# Design review of a nanobody against UreE

The target was the urease accessory protein UreE from Parasynechococcus marenigrum.

Target sequence: MTQAVLVLDQRLAARADQADLLLPLTADERSVVRGRRRTDCGREVLLQLPRDGALQPGDQLSDAAGTARVEVTAATEALLRVRATSALALMQAAYHLGNRHVALELHEQDLYLLEDAVLATMLESRGLQLSRCQRPFRPEGGAYAGHQHG

Starting nanobody, numbered sequentially rather than by an antibody scheme: EVQLVESGGGVVQPGRSLRLSCAASGFTFSDYGMHWVRQAPGKGLEWIGNIDDEGWTAYNPSLKSLVTISRDDSTNTLYLQMNSLRAEDTAIYYCARSEIWTLKPKFDYWGKGTLVTVSS

The two are predicted to dock like this:
């Protein structure tokens, strides 16, 4: 039986503990709120959401008729994990990567960025400690103004 | 002295699930990356996947839907959950340790392995 494409055009304000479907999206995919996507169970959905900023993991979406509740999750991505010998060195790394428009997830002792062979070589040559990992990616806010701008 | 001891192997029927354990001692377990590797009879080593110090995992793409790696730092134990076992999953399964902070991981310590035989 062929399922109809589920059109998601509502961002839900009231959260439910359970969703009918999970929609794993990469960080880049979360910034594009229109287009075709696929749930974790393989169902095709069409995003037609207002351009009110990027989606965040945990956001819940629905169709106009309210027949399905879909929760956005952060998809696993290939990342570099970066650590420095000092807090200052880590701050300098974050500053320079930010100047290059590299999306970063920031933590007290390390940074994460998308796997990139050129950046990996450059960061290693600057004496930074690197590790490769696979995990959800939640970079600092992107090109959109934060929702708090009200 | 670093020691890694696998357990949980044995004979299992196709389609069943099995959980392997790897008991670690002699080092600060929480500081290291841990891996599962297997070797089928007459074949080379096949990397199954790893788990880092923060619990994030990566898997051999051919096995990703069939396996789950986890760790319990309070008991210094690494786990491999295998589902829907097939005859080709018959192998010796090893746990191995690696440093986290390298782009070229080496397996510096290995367990002796535990045999899993998938047979009807």
């Amino acid at each position: 039986m062929t399922q109809a494409v589920l059109v998601l055009d509502q961002r839900l304000a009231a959260r439910a503990d359970q969703a009918d479907l999970l929609l794993p999206l990469t960080a880049d995919e979360r910034s594009v709120v229109r287009g075709r996507r696929r749930t974790d169970c393989g169902r095709e959905v069409l995003l037609q959401l207002p351009r009110d900023g990027a989606l965040q993991p945990g956001d819940q979406l629905s169709d106009a008729a309210g027949t399905a509740r879909v929760e956005v999750t952060a998809a696993t991505e290939a990342l570099l994990r970066v650590r420095a010998t000092s807090a200052l060195a880590l701050m300098q790394a974050a500053y320079h990567l930010g100047n290059r428009h590299v999306a970063l997830e920031l933590h007290e002792q390390d940074l994460y960025l998308l796997e990139d062979a050129v950046l990996a070589t450059m960061l290693e040559s600057r004496g930074l400690q690197l590790s490769r990992c696979q995990r959800p990616f939640r970079p600092e806010g992107g090109a959109y103004a934060g929702h708090q701008h009200g | 002295e670093v020691q890694l001891v696998e357990s949980g192997g044995g004979v299992v029927q196709p389609g069943r699930s099995l959980r392997l354990s790897c008991a670690a001692s002699g080092f600060t377990f929480s500081d290291y990356g841990m891996h599962w590797v297997r070797q089928a009879p007459g074949k080379g080593l096949e990397w199954i996947g790893n788990i880092d110090d923060e619990g994030w995992t990566a898997y051999n793409p051919s096995l990703k839907s069939l396996v789950t790696i986890s760790r319990d730092d309070s008991t210094n134990t690494l786990y491999l959950q295998m589902n829907s076992l097939r005859a080709e999953d018959t192998a010796i399964y090893y746990c191995a340790r690696s440093e986290i902070w390298t782009l070229k991981p080496k397996f510096d310590y290995w367990g002796k392995g535990t045999l899993v035989t998938v047979s009807s």

All structures and changes in binding described here were computed, and none was measured.

## E54L and W56L

The first variant put leucine at two positions in the binder's CDR2. E54 had lain against target R81 in a salt bridge and hydrogen-bonded to target Y112, close to the like charge of target D110. W56 had rested on target R135 and P136.

Together the swaps were predicted to be strongly deleterious, and the starting design remained the baseline. The model could not place the variant with confidence, so its contacts offered no explanation, and neither swap could be blamed individually.

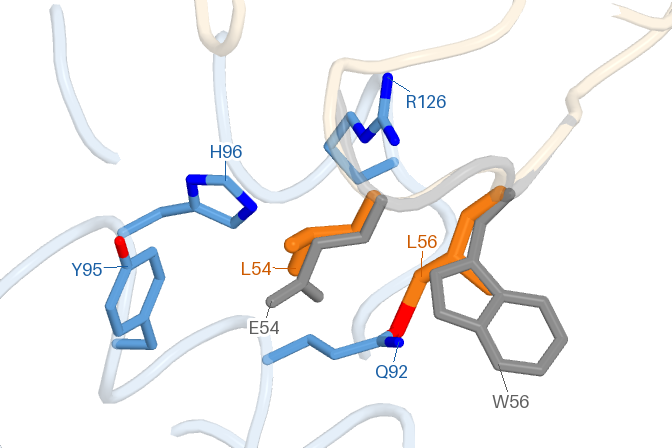
E54L and W56L near target Q92, Y95, H96 and R126, with the old binder laid onto the new pose, old side chains in gray, new ones in orange and target residues in blue. Each close-up shows one of several predicted models, with close polar atoms joined by dashes; the text counts only contacts that most of the models share.

## W56D

This swap replaced only the tryptophan lying against target R135 and P136, this time with aspartate. By the model, the variant was far less likely to bind, and it was dropped. No reliable binding arrangement emerged. A short, charged side chain may have been a poor substitute for the ring's broad contact.

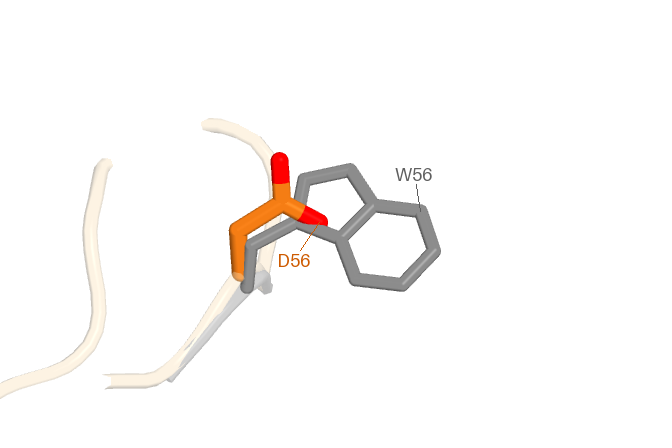
W56D, with the old binder laid onto the new pose and no target residue near enough to draw.

## G33L

Binder G33, in CDR1, had no consistent contact with the target. Changing it to leucine was predicted to be beneficial, and the variant became the baseline. L33 made no consistent contact either, so the contacts did not explain the gain. Leucine allows less backbone freedom than glycine and might have steadied the binder's loops.

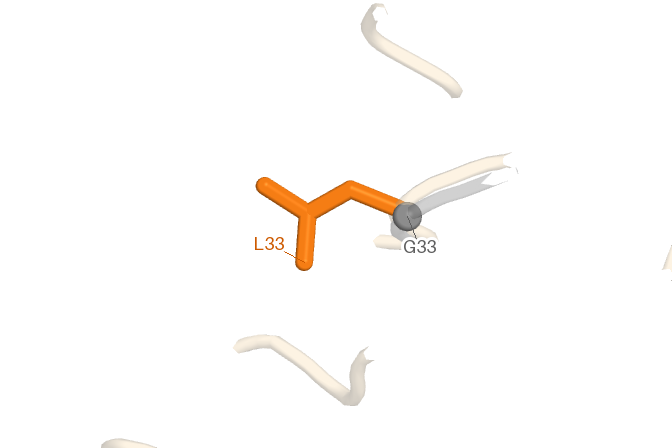
G33L, with no target residue near enough to draw.

## K104S

Serine replaced binder K104, a CDR3 residue without a lasting partner on the target. The prediction was neutral, and the baseline kept its lysine. S104 also formed no lasting contact, suggesting that length and charge mattered little here.

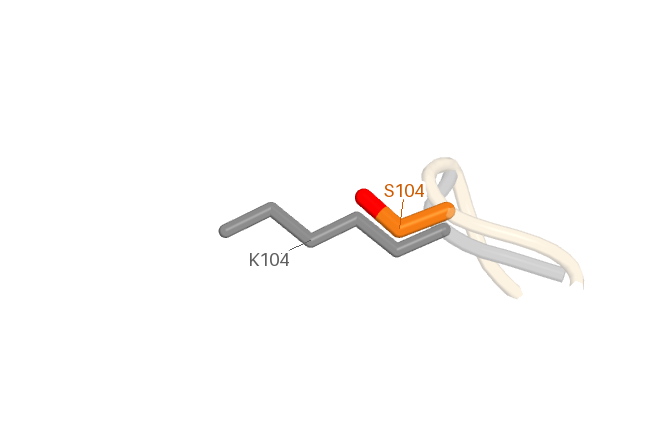
K104S, with no target residue close enough to show.

## L103W

Binder L103, in CDR3, nestled against target E124, L130, S131 and R132 and made a backbone hydrogen bond to R132. Enlarging it to tryptophan made binding far less likely, by the model, and the swap was discarded.

W103 kept the backbone bond and still touched target R132, but otherwise lay against target L80, E115, A117 and A120. Salt bridges also appeared from binder D52 to target R81 and from binder E54 to target R83. The ring was probably too large for the leucine's place, and the new contacts evidently did not compensate.

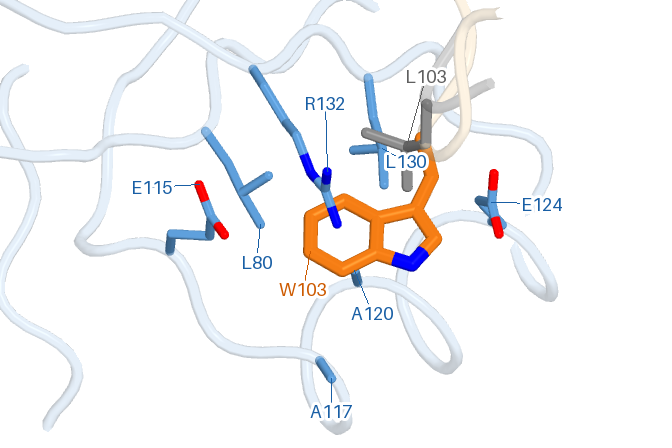
L103W with target L80, E115, A117, A120, E124, L130 and R132.

## L103T

The same leucine, seated between target E124 and the L130–R132 stretch of strand, was changed to threonine. This was predicted to be deleterious, so L103 stayed.

T103 hydrogen-bonded to target E124, still touched target L130 and R132, and retained the backbone bond, but no longer lay against target S131. A polar bond seemingly could not make up for the smaller hydrophobic surface.

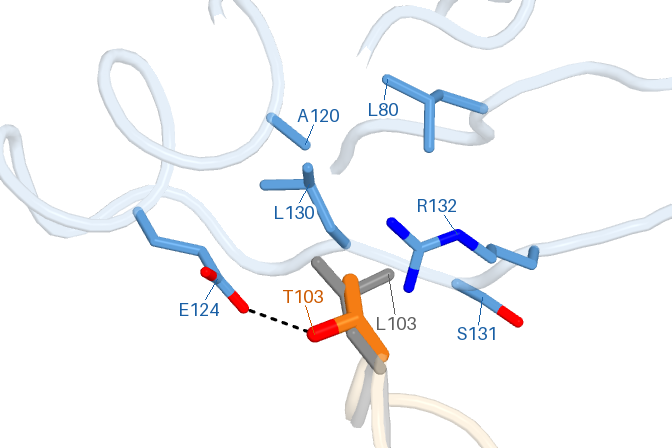
L103T with target L80, A120, E124, L130, S131 and R132.

## W56D with L33 present

Aspartate again replaced the binder tryptophan that covered target R135 and P136, now in the baseline carrying G33L. The model judged this variant less likely to bind, and it was set aside.

D56 lay against target R135 and formed a salt bridge with it, while binder D52 gained one with target R81. However, binder E54 lost its close fit against target R81 and its hydrogen bond to target Y112. Those losses, along with the cost of stripping water from a charged group, may have outweighed the new charge pairs.

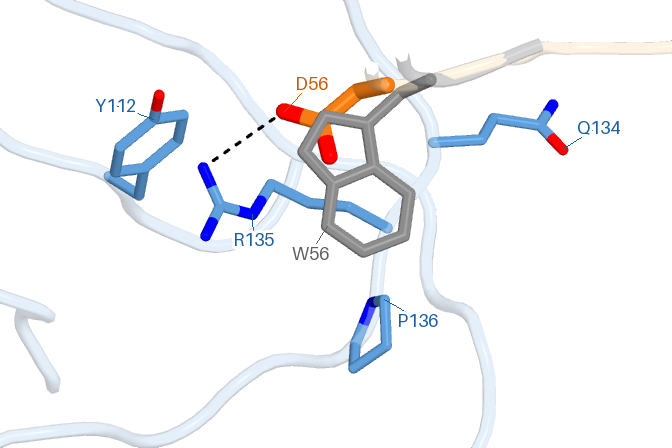
W56D with target Y112, Q134, R135 and P136.

## E54L and A58S

This variant combined two CDR2 swaps. Binder E54 had paired with target R81 and hydrogen-bonded to target Y112 while sitting near the target's acidic D110. Binder A58 had only grazed target Q134. The combination was predicted to be beneficial, and both swaps joined G33L in the baseline.

L54 still leaned on target R81, giving up the salt bridge and hydrogen bond but also removing the like charge beside target D110. S58 settled against target Q134 and hydrogen-bonded to its backbone. Relief of repulsion or the added bond could have helped, and this variant alone could not separate them.

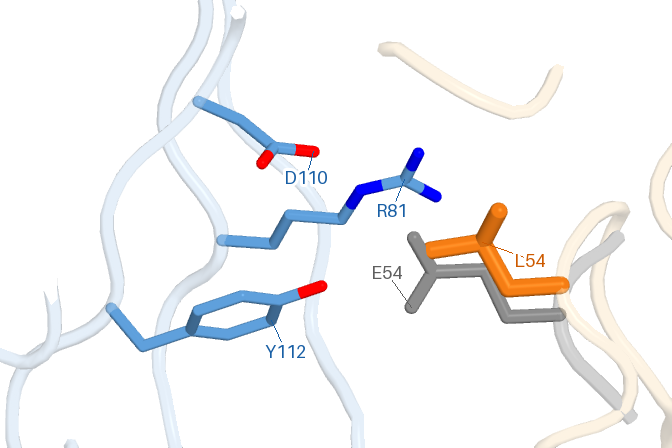
E54L with target R81, D110 and Y112.

## T102L

Binder T102, whose backbone hydrogen-bonded to the backbone of target L130, was swapped for leucine. By the model, binding was about as likely as before, and the baseline stood.

L102 kept that bond, as might be expected of an interaction that does not use the side chain. Elsewhere, binder Y59 gained a backbone hydrogen bond to target Q134 and binder L103 lost contact with target S131, changes that may have offset each other.

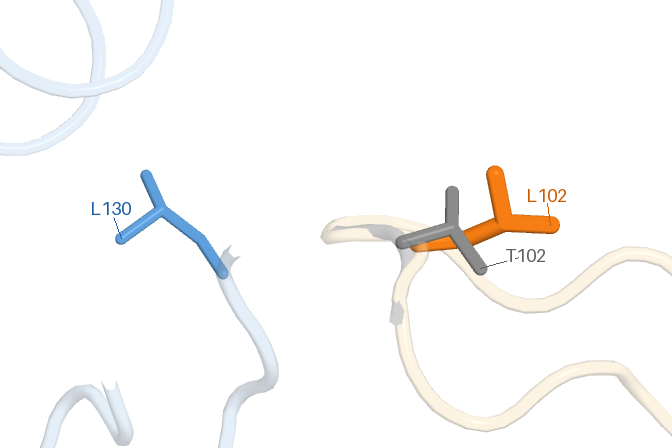
T102L with target L130.

## I100V and K104S

Two CDR3 side chains were shortened together. Binder I100 had made a backbone hydrogen bond to target S131, whereas K104 had no regular target contact. The pair was predicted to be neutral and was not carried forward.

V100 preserved the bond and S104 remained unengaged, although binder L103 no longer rested on target E124. Position 100 appeared to contribute mainly through a bond that either side chain could support.

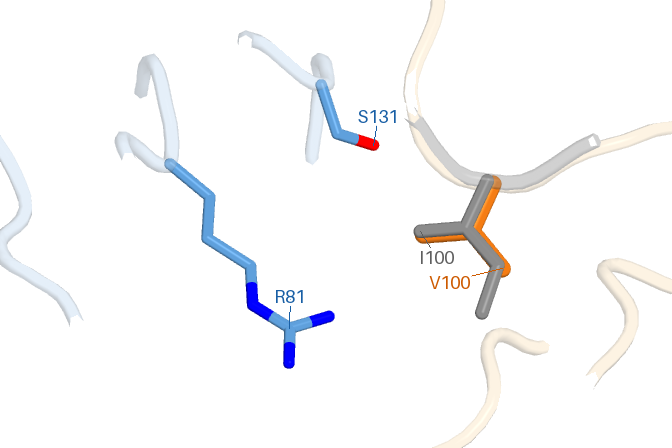
I100V with target R81 and S131.

## S58A

This swap returned binder S58, which touched target Q134 and hydrogen-bonded to its backbone, to alanine while leaving L54 in place. The variant was less likely to bind, by the model, and serine was retained.

A58 still touched target Q134 but lacked the hydrogen bond. This isolated a contribution from the serine, most likely through its hydroxyl group. The separate value of E54L remained unsettled.

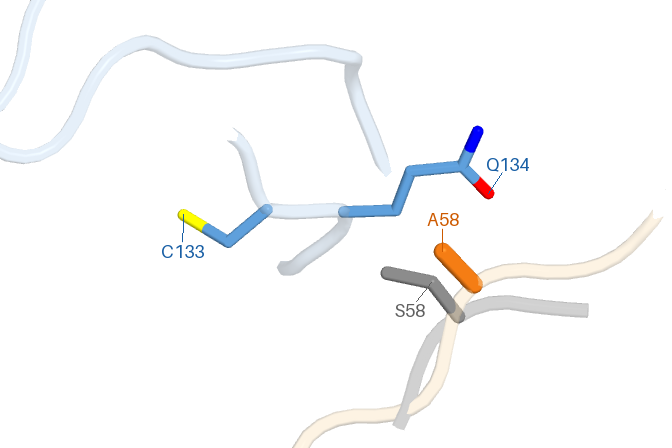
S58A with target C133 and Q134.

## W56Q

Glutamine took the place of binder W56, whose ring lay over target R135 and P136. The swap was predicted to be slightly beneficial and entered the baseline.

Q56 hydrogen-bonded to target Y112 and R135, and binder Y59 gained a backbone hydrogen bond to target Q134. An aromatic ring was therefore not essential in the model. Longer than aspartate and uncharged, glutamine may have reached these polar partners without adding charge to an already acidic loop.

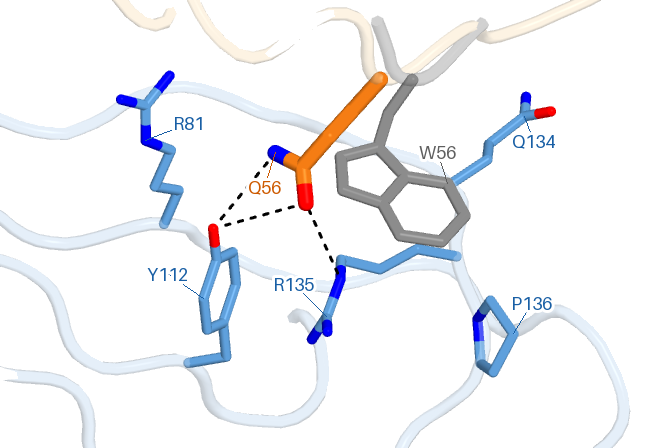
W56Q with target R81, Y112, Q134, R135 and P136.

## I100V and L103D

Valine replaced binder I100, which made a backbone hydrogen bond to target S131, and aspartate replaced binder L103, which fitted against target E124, L130, S131 and R132. The prediction was strongly deleterious, leaving the baseline unchanged.

The modelled complex was too uncertain for contacts to be read. Because I100V had been tolerated alongside K104S, L103D was the likelier cause, though it was not tried alone. It would have removed hydrophobic surface and brought a negative charge near target E124.

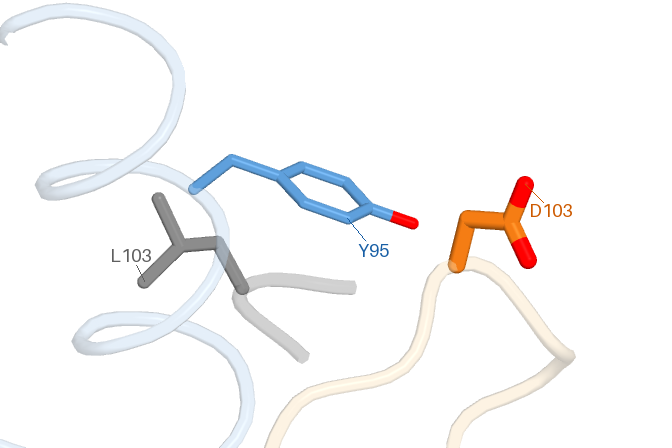
L103D with target Y95, the old binder laid onto the new pose.

## L103S

Serine alone was substituted for binder L103 at its seat against target E124 and L130–R132. The model rated the variant much less likely to bind, and leucine was kept.

No dependable placement on the target was found. Taken with the threonine result, this suggested that a small polar side chain could not supply the nonpolar contact this site favored.

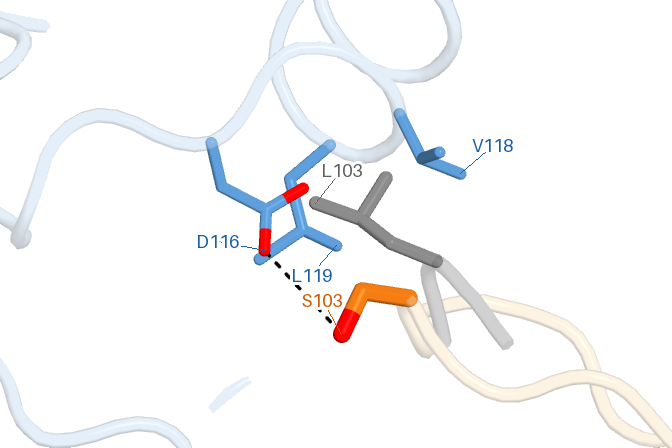
L103S with target D116, V118 and L119, the old binder laid onto the new pose.

## G33L, E54L, W56Q and A58S together

The best design carried these four swaps. By the model, it was far more likely to bind than the starting nanobody, although confidence in its predicted interface was only moderate.

Final sequence: EVQLVESGGGVVQPGRSLRLSCAASGFTFSDYLMHWVRQAPGKGLEWIGNIDDLGQTSYNPSLKSLVTISRDDSTNTLYLQMNSLRAEDTAIYYCARSEIWTLKPKFDYWGKGTLVTVSS

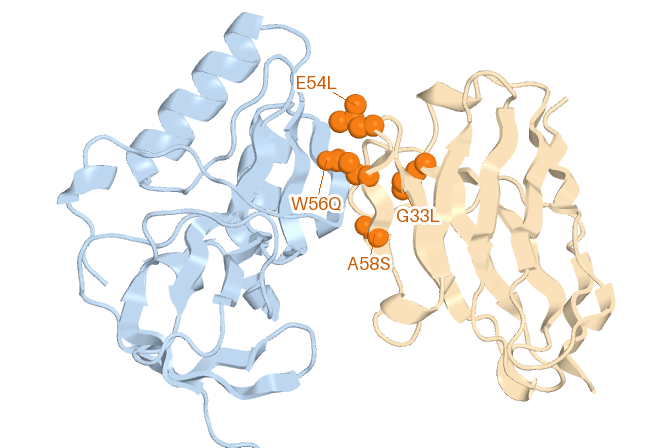
The whole final complex, with the target in pale blue, the binder in pale orange and side chains that differ from the start as orange spheres.

The predictions favored a binder whose CDR3 followed the target strand from L130 to R132, with backbone hydrogen bonds at binder positions 100, 102 and 103. Valine was tolerated at 100 and leucine at 102, but position 103 appeared to need a medium-sized hydrophobic side chain, since leucine outperformed every replacement tried. Binder W101 lay across target R81, R83 and Q129–S131, though it was never varied.

In CDR2, the predictions favored uncharged hydrogen-bonding side chains: serine at 58 for the backbone of target Q134 and, by a small margin, glutamine at 56 for target Y112 and R135. Target R81 was met by binder L54 and by salt bridges from binder D52 and D53, two acids that were never swapped. In CDR1, leucine was preferred to glycine at 33 despite making no steady contact.

The binder changes to avoid, by the model, were a bulky aromatic, a small polar residue or probably an acid at 103, aspartate at 56, leucines at 54 and 56 together, and loss of the hydroxyl at 58. Extra salt bridges alone were not a dependable sign of better predicted binding.